Engineer: An arginine sits on a strand of the target, a bacterial ABM domain-containing protein, beside a helical face. Our binder is a nanobody, and both chains are numbered sequentially.

Target: MIAVIFEVTLADGGRDGYLQRAARLAEQLGTMDGFVSIERFQSLNRPDRLLSLSFWRDEAALAAWRKLESHRMAQAAGRGGLFADYRLRVAAVLRDYGMHDRHQAPPDSLEAHSA

Starting nanobody: QVQLQESGGGLVAAGGSLRLSCAASGNKFRLNAMGWYRQAPGKERELVASITNDGRTYYADSVKGRFTISRDNAKNTVYLAMASLKPEDTAVYYCAAALVTISGRRELLEPEANYWGQGTQVTVSS

Structure prediction before any mutation:
């Protein structure tokens, strides 16, 4: 599973325009094979700073998304007026577990949780 | 193509009740939020109520305690039960839906809405 971490600092007055473009982008994401999920967060300390976190089955699925013209145009529009700055990280998910789903929890976490 | 179809509007006496329905069709994945906006003549469109796919709700202060929003995810339908209606509730009511919203917010923000219905008129006579 691949995580895509998109950090953006909005330009002044760019919030509504970003949210509108993000809404159109989300519609295109829903048609992509291998797309798993996306969620957006706002920084508590910096209201102009947003995080978009998405998950993908594999790099091949993500590569198809990166080739989409609409995705490239959305990034260019962001640079053209809606973003003061941005940063993108692509990472492999090494382990995926939670409070209740413990299958991929490391052994030391399993021991502490069960004590 | 996703379409939102409102129903249940009409004319009602003050103190009366109405139930609005909005059915979504054509979506391939779950709508993260659905809700109702309204626009009275000469006023800006305002958020009335919204509900997330996991059941978290928002209500405008003007409708708290009188309106109840609910959602049937299996039918892709959102409902607005309106009770104790007042003449100031007279407006065109628009269904709205969003695919992705900012986590932690209950409100369906207008720029986040992907889809809008055509609107249904609610008229409350004094």
């Amino acid at each position: 599973m691949i995580a895509v971490i998109f950090e953006v600092t909005l330009a002044d007055g760019g919030r509504d325009g970003y949210l509108q473009r993000a809404a159109r982008l989300a519609e295109q994401l829903g048609t992509m094979d291998g797309f798993v999920s996306i969620e957006r967060f706002q920084s508590l300390n910096r209201p102009d700073r947003l995080l978009s976190l998405s998950f993908w089955r594999d790099e091949a699925a993500l590569a198809a998304w990166r080739k989409l013209e609409s995705h490239r145009m959305a990034q260019a529009a962001g640079r053209g007026g809606l973003f003061a700055d941005y940063r993108l990280r692509v990472a492999a998910v090494l382990r995926d577990y939670g409070m209740h789903d413990r299958h991929q929890a490391p052994p030391d976490s399993l021991e502490a949780h069960s004590a | 193509q996703v379409q939102l179809q409102e129903s249940g509007g009409g004319l009602v006496a003050a103190g009366g009740s109405l139930r609005l329905s909005c059915a979504a069709s054509g979506n391939k994945f779950r709508l993260n939020a659905m809700g109702w906006y309204r626009q009275a003549p000469g006023k800006e469109r305002e958020l009335v109520a919204s509900i997330t796919n996991d059941g978290r709700t928002y209500y405008a202060d003007s409708v708290k305690g009188r309106f109840t929003i609910s959602r049937d995810n299996a039918k892709n339908t959102v409902y607005l039960a309106m009770a104790s209606l007042k003449p100031e509730d007279t407006a065109v009511y628009y269904c709205a839906a969003a695919l992705v919203t900012i986590s932690g917010r209950r409100e369906l923000l207008e720029p986040e809405a992907n889809y809008w219905g055509q609107g249904t008129q609610v008229t409350v006579s004094s």

Analyst: That is the target's Arg40, which pairs backbones with the binder's CDR3. All structures and outcomes here are computed, not measured.

Engineer: What about Phe29→Met/Ser103→Met? In the binder's CDR1, Phe29 rests on target Gly30; in CDR3, Ser103 hydrogen-bonds to Glu39 and touches Phe41.

Analyst: The modelled interface improves, making this variant the parent. Flexible Met29 also reaches target Leu29 and Phe35, a plausible hydrophobic gain. Met103 loses the Glu39 bond but keeps the backbone pairing.

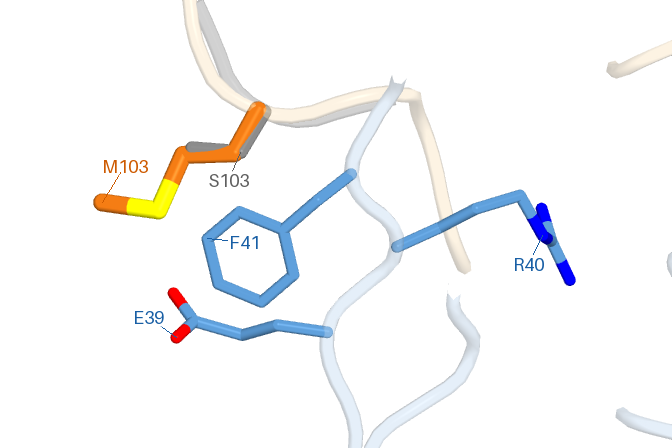
Ser103→Met beside Glu39, Arg40 and Phe41, with the old side chain gray, the new one orange and target residues blue. Here and below, any dashes link polar atoms that lie close in one sampled model; some don't hold up in repeat predictions, and the text doesn't count them.

Engineer: And Asn32→Gln/Leu109→Tyr? Asn32 has no stable contact, and Leu109 grazes target Arg15 and Leu19.

Analyst: Predicted affinity increases, and both changes carry forward. Gln32 hydrogen-bonds to the target's Ile38 backbone, while Tyr109 bonds to Asp16 and lies against Leu19. Extra reach may help at both positions.

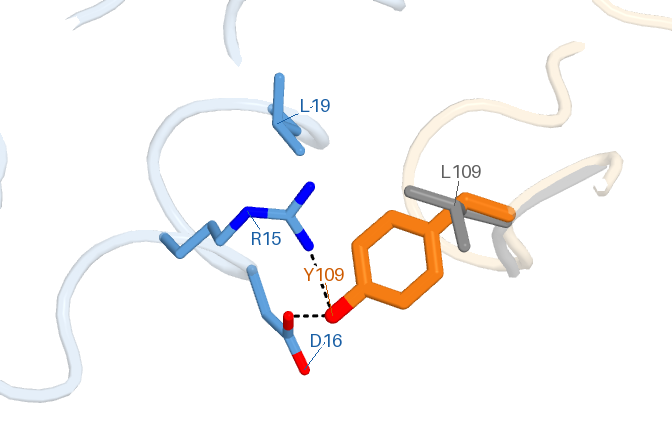
Leu109→Tyr beside target Arg15, Asp16 and Leu19.

Engineer: What of Gln32→Asn/Tyr109→Pro, at those same contacts with Ile38, Asp16 and Leu19?

Analyst: The modelled interface deteriorates sharply, so the parent stays. Neither replacement holds a contact, probably because Asn is too short and Pro lacks a donor.

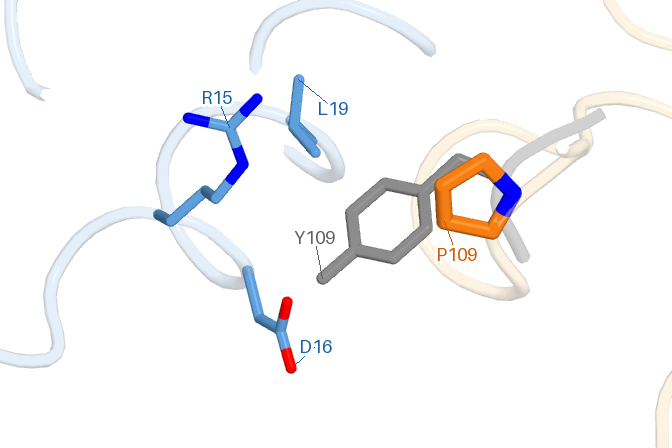
Tyr109→Pro beside target Arg15, Asp16 and Leu19.

Engineer: Consider Arg105→Tyr/Tyr109→Arg. Binder Arg105 lies near the like-charged target Arg15, and Tyr109 holds Asp16.

Analyst: This is predicted to diminish binding greatly. Tyr105 contacts Arg15, Leu19 and Gln42, but Arg109 brings its own positive charge near Arg15 and makes no Asp16 bond, which may outweigh that packing.

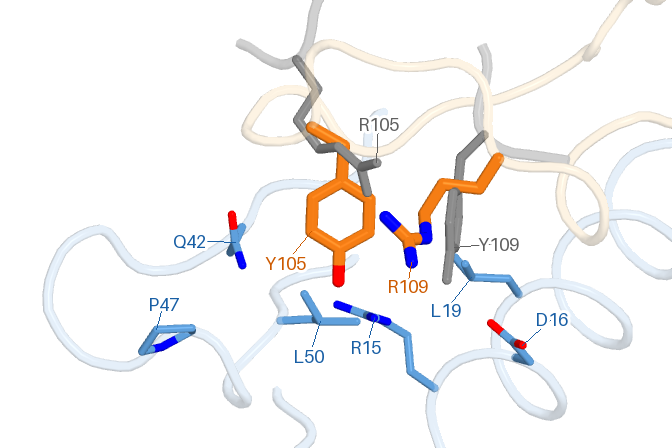
Arg105→Tyr/Tyr109→Arg with target Arg15, Asp16, Leu19 and Gln42.

Engineer: How about Arg105→Glu/Glu112→Trp? Arg105 neighbors Arg15, and Glu112 leans on target Leu19.

Analyst: Predicted affinity decreases steeply. No reliable binding arrangement emerges, so contacts cannot explain why.

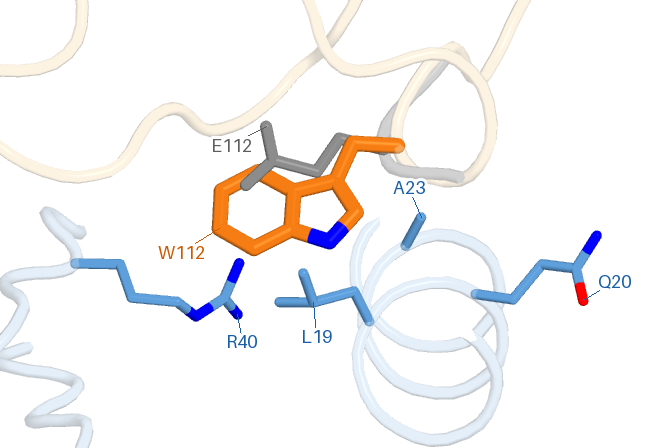
Glu112→Trp overlaid on the parent's pose, near target Leu19, Gln20, Ala23 and Arg40.

Engineer: Take Ile102→Val/Asn114→Lys. Ile102 lies along target Arg40, Phe41 and Gln42; Asn114 hydrogen-bonds to Glu27 and the Ala23 backbone.

Analyst: The modelled interface deteriorates severely, and the binder's placement is uncertain. Lys could complement Glu27 in charge, but may not reproduce the compact amide's two bonds.

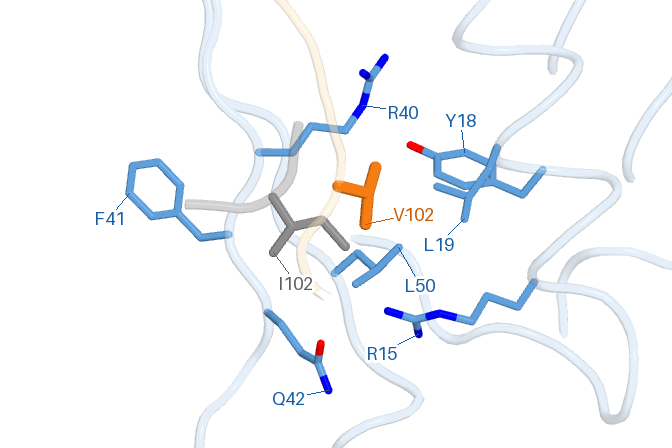
Ile102→Val near target Leu19, Arg40, Phe41 and Gln42.

Engineer: And Met103→Ser/Ala113→Val? Met103 sits against target Glu39 and Phe41, while Ala113 has no lasting contact.

Analyst: This is predicted to boost binding and becomes the parent. Ser103 regains its hydrogen bond to Glu39, the likeliest explanation, since Val113 makes no steady contact either. That hints the earlier gain came from Met29, though no variant isolates it.

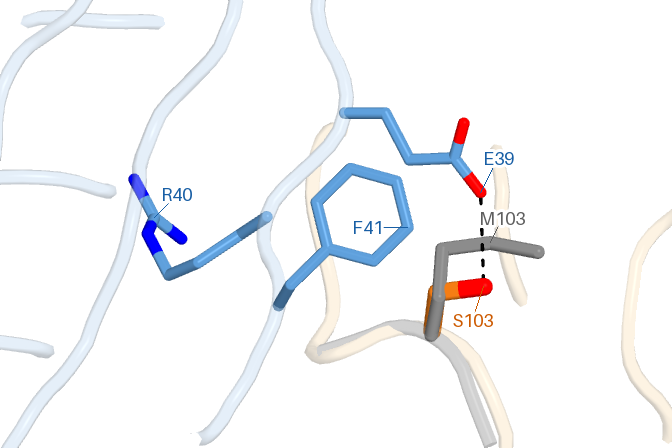
Met103→Ser beside target Glu39, Arg40 and Phe41.

Engineer: What happens with Val100→Phe/Arg105→Glu? Val100 nestles against target Ile38 and Arg40, with Arg105 still near Arg15.

Analyst: Predicted affinity decreases greatly. Phe100 reaches Ala26, Leu29 and Phe35 but leaves Arg40, and binder Gln32 loses its bond to Ile38. The ring may crowd its neighbors. Glu105 forms no salt bridge with Arg15.

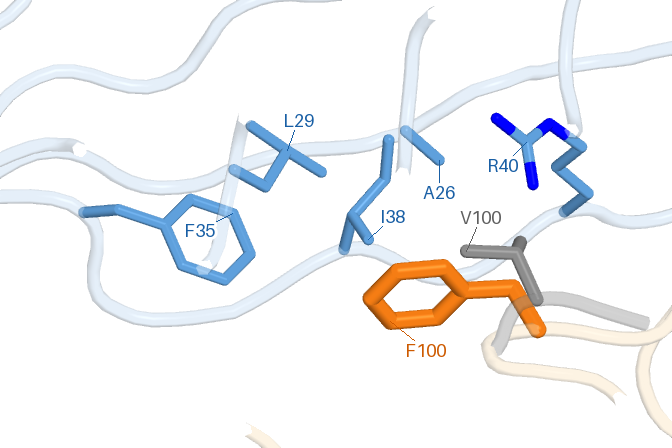
Val100→Phe among target Ala26, Leu29, Phe35, Ile38 and Arg40.

Engineer: Consider Glu112→Tyr/Asn114→Ile. Glu112 touches Leu19, and Asn114 bonds to Ala23 and Glu27.

Analyst: The modelled interface deteriorates drastically, with no dependable pose. Ile's side chain cannot hydrogen-bond, which may matter, but Tyr112 could share responsibility.

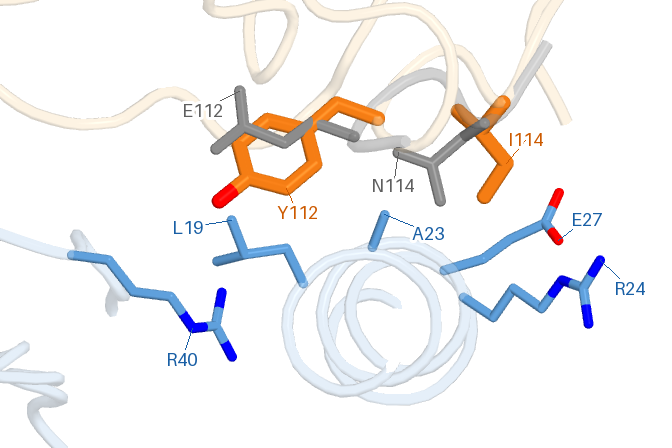
Glu112→Tyr/Asn114→Ile near target Leu19, Ala23 and Glu27.

Engineer: How does Val100→Asp/Tyr109→Gln fare? Val100 contacts Ile38 and Arg40; Tyr109 contacts Asp16 and Leu19.

Analyst: It is predicted to diminish binding substantially. Asp100 forms a salt bridge with Arg40 but leaves Ile38, and Gln109 bonds to Arg15 instead of Asp16. Binder Met29 also loses target Leu29 and Phe35. The new polar links apparently cannot repay the lost hydrophobic packing.

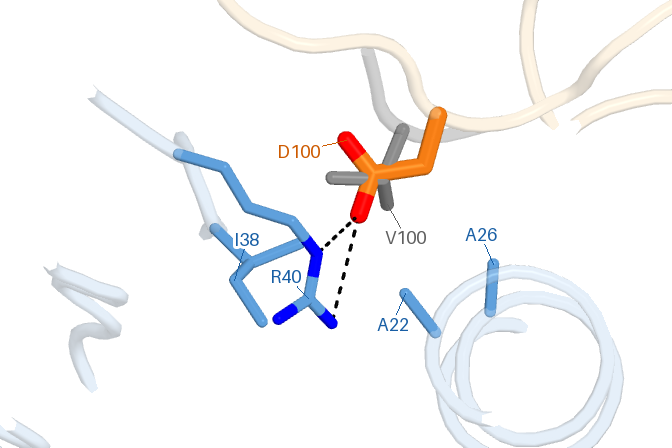
Val100→Asp near target Ala26, Ile38 and Arg40.

Engineer: What about Ile102→Val/Asn114→Ser, where Ile102 lines the Arg40 strand and Asn114 links Ala23 and Glu27?

Analyst: Predicted affinity decreases sharply. Val102 keeps the same partners, while Ser114 retains only the Ala23 backbone bond. Losing Glu27 is the more visible cost, although Val's smaller surface may contribute.

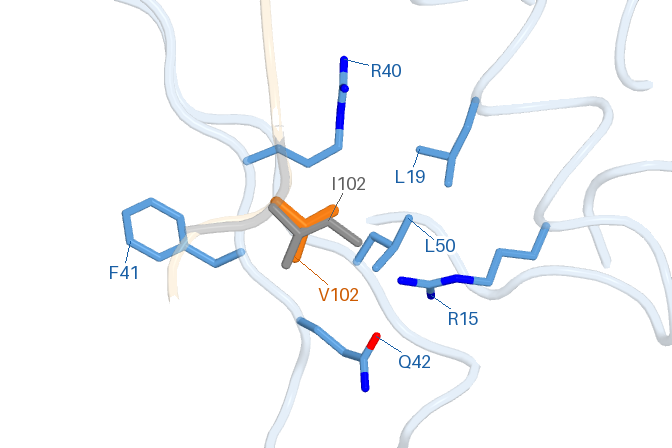
Ile102→Val beside target Arg40, Phe41 and Gln42.

Engineer: Then Ile102→Ala/Pro111→Leu? Ile102 spans Arg40 to Gln42, and Pro111 rests on target Asp16 and Gln20.

Analyst: The modelled interface deteriorates heavily. Ala102 only brushes Arg40, suggesting this spot needs hydrophobic bulk. Leu111 keeps both contacts, but may loosen a loop that proline stiffens.

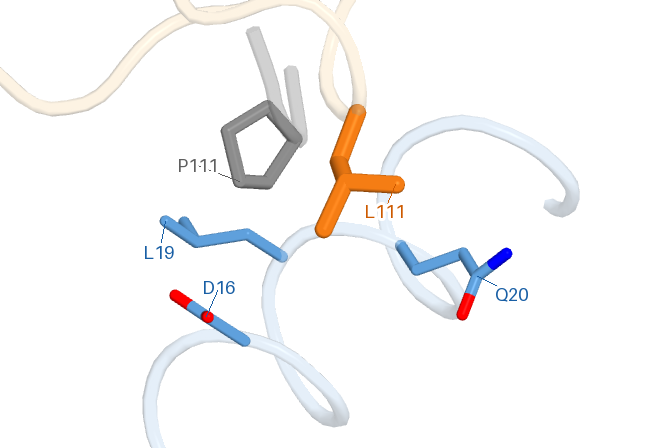
Pro111→Leu beside target Asp16, Leu19 and Gln20.

Engineer: And Leu99→Phe/Arg105→Ser? Leu99 lies on target Ala26 and Glu27, and Arg105 sits near Arg15.

Analyst: The pair is predicted to diminish binding greatly. Phe99 keeps the same partners, Ser105 finds none, and binder Lys28 slips off Gly30. Those contacts hardly explain so large a drop, especially with a repulsion removed.

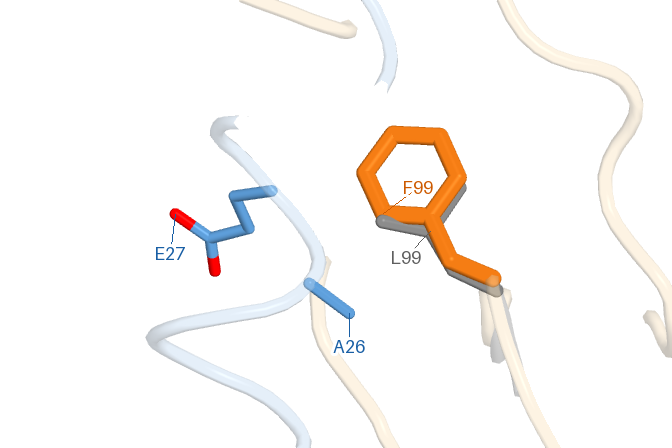
Leu99→Phe beside target Ala26 and Glu27.

Engineer: Take Ser103→Asn/Asn114→Gln. Ser103 hydrogen-bonds to Glu39, and Asn114 to Ala23 and Glu27.

Analyst: Predicted affinity decreases markedly. Those bonds all survive, though Asn103 no longer packs against Glu39. The contacts offer little explanation; perhaps the larger side chains bond with poorer geometry.

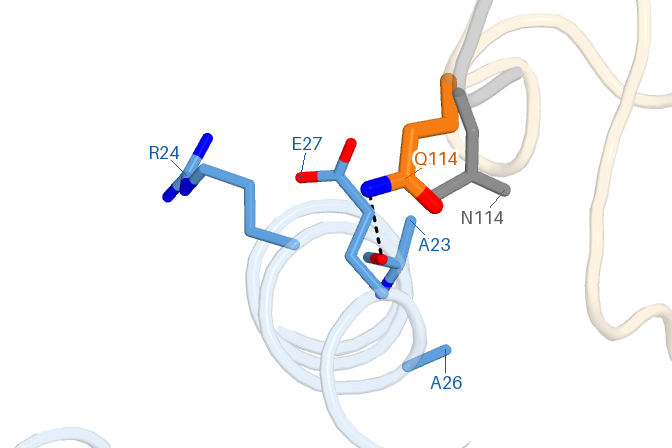
Asn114→Gln beside target Ala23, Arg24, Ala26 and Glu27.

Engineer: What of Arg105→Tyr/Asn114→Lys, with Arg105 beside Arg15 and Asn114 on Ala23 and Glu27?

Analyst: The modelled interface deteriorates severely, without a trustworthy placement. Both Lys114 variants behave this way, whereas Tyr105 earlier allows a pose, so suspicion falls on the lysine.

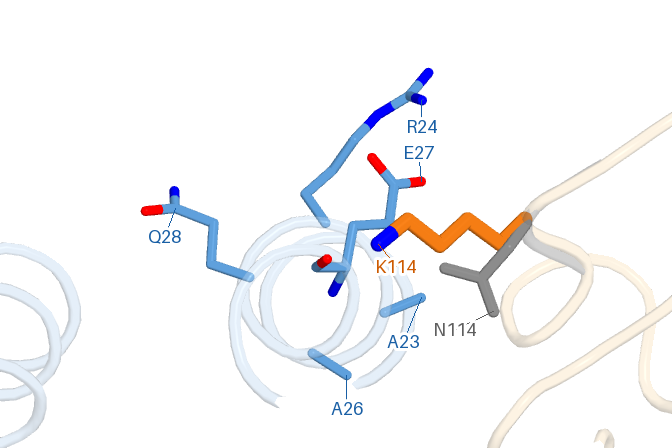
Asn114→Lys overlaid on the parent's pose, near target Ala23, Arg24 and Glu27.

Engineer: How about Leu99→Phe/Tyr109→Asp? Leu99 touches Ala26 and Glu27; Tyr109 touches Asp16 and Leu19.

Analyst: This is predicted to diminish binding steeply. Phe99 again adds no partner. Asp109 makes a salt bridge with Arg15 but abandons Asp16 and Leu19, seemingly a poor trade.

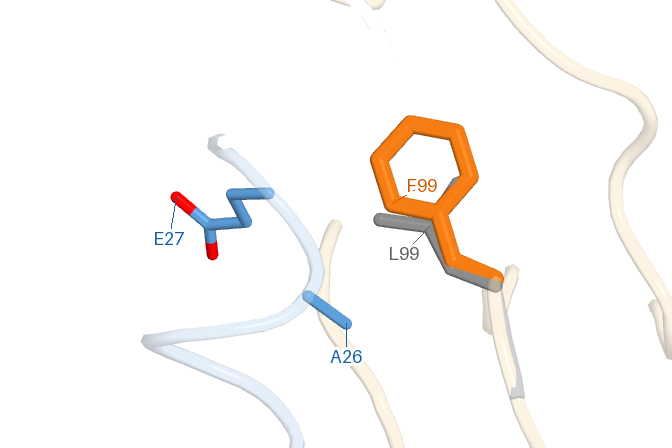
Leu99→Phe with target Ala26 and Glu27.

Engineer: And Thr101→Ile/Tyr109→Arg? Thr101 just skims Arg40, while Tyr109 bonds to Asp16 and covers Leu19.

Analyst: Predicted affinity decreases, though less steeply. Ile101 still only skims Arg40, and Arg109 holds no stable contact, so losing tyrosine's interactions is the probable cost.

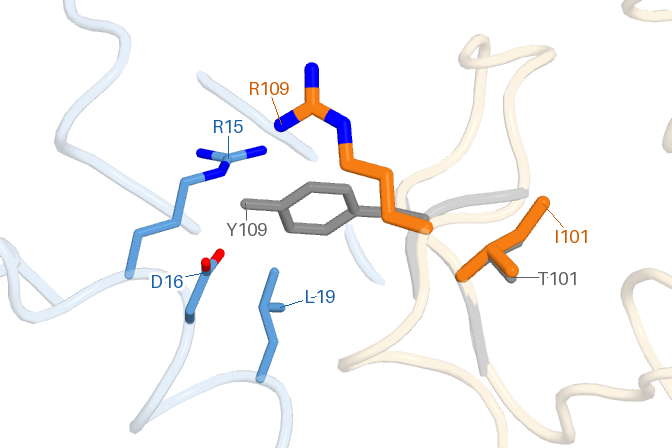
Thr101→Ile/Tyr109→Arg with target Arg15, Asp16 and Leu19.

Engineer: Which design comes out best?

Analyst: The standing parent, carrying Phe29→Met/Asn32→Gln/Leu109→Tyr/Ala113→Val. Its modelled interface improves greatly over the start and is confidently predicted.

Final nanobody: QVQLQESGGGLVAAGGSLRLSCAASGNKMRLQAMGWYRQAPGKERELVASITNDGRTYYADSVKGRFTISRDNAKNTVYLAMASLKPEDTAVYYCAAALVTISGRRELYEPEVNYWGQGTQVTVSS

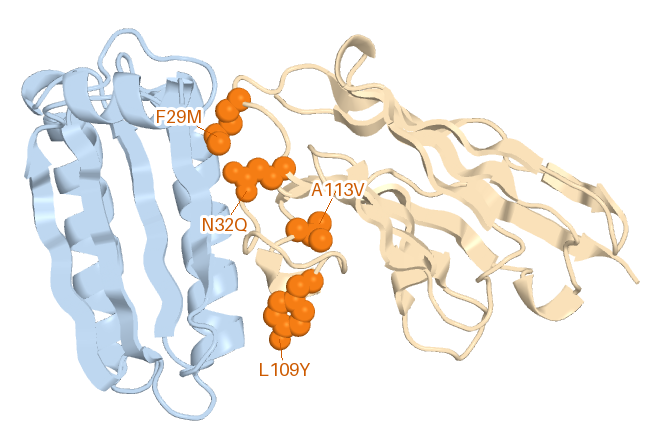
The final complex, with the target pale blue, the binder pale orange and side chains that differ from the start as orange spheres.

Engineer: So what does this target want from a binder?

Analyst: Along its strand, the predictions favor compact, hydrophobic Val100 on Ile38 and Arg40, fuller Ile102 across Arg40 to Gln42, and small, polar Ser103 bonding to Glu39 while pairing backbones with Arg40. From CDR1, they favor Gln32 reaching the Ile38 backbone and flexible Met29 on target Leu29 and Phe35.

On the helical face, they favor Tyr109, combining a donor for Asp16 with a ring for Leu19, and Asn114's short amide linking Ala23 and Glu27, supported by Leu99 and Pro111.

Because changes come in pairs, individual effects remain inferences. Still, the predictions argue against aromatics at binder positions 99, 100 and 112, shrinking Ile102, replacing Asn114, or trading hydrophobic packing for salt bridges. Even Arg105, despite its like-charged neighbor, is best left alone on this evidence.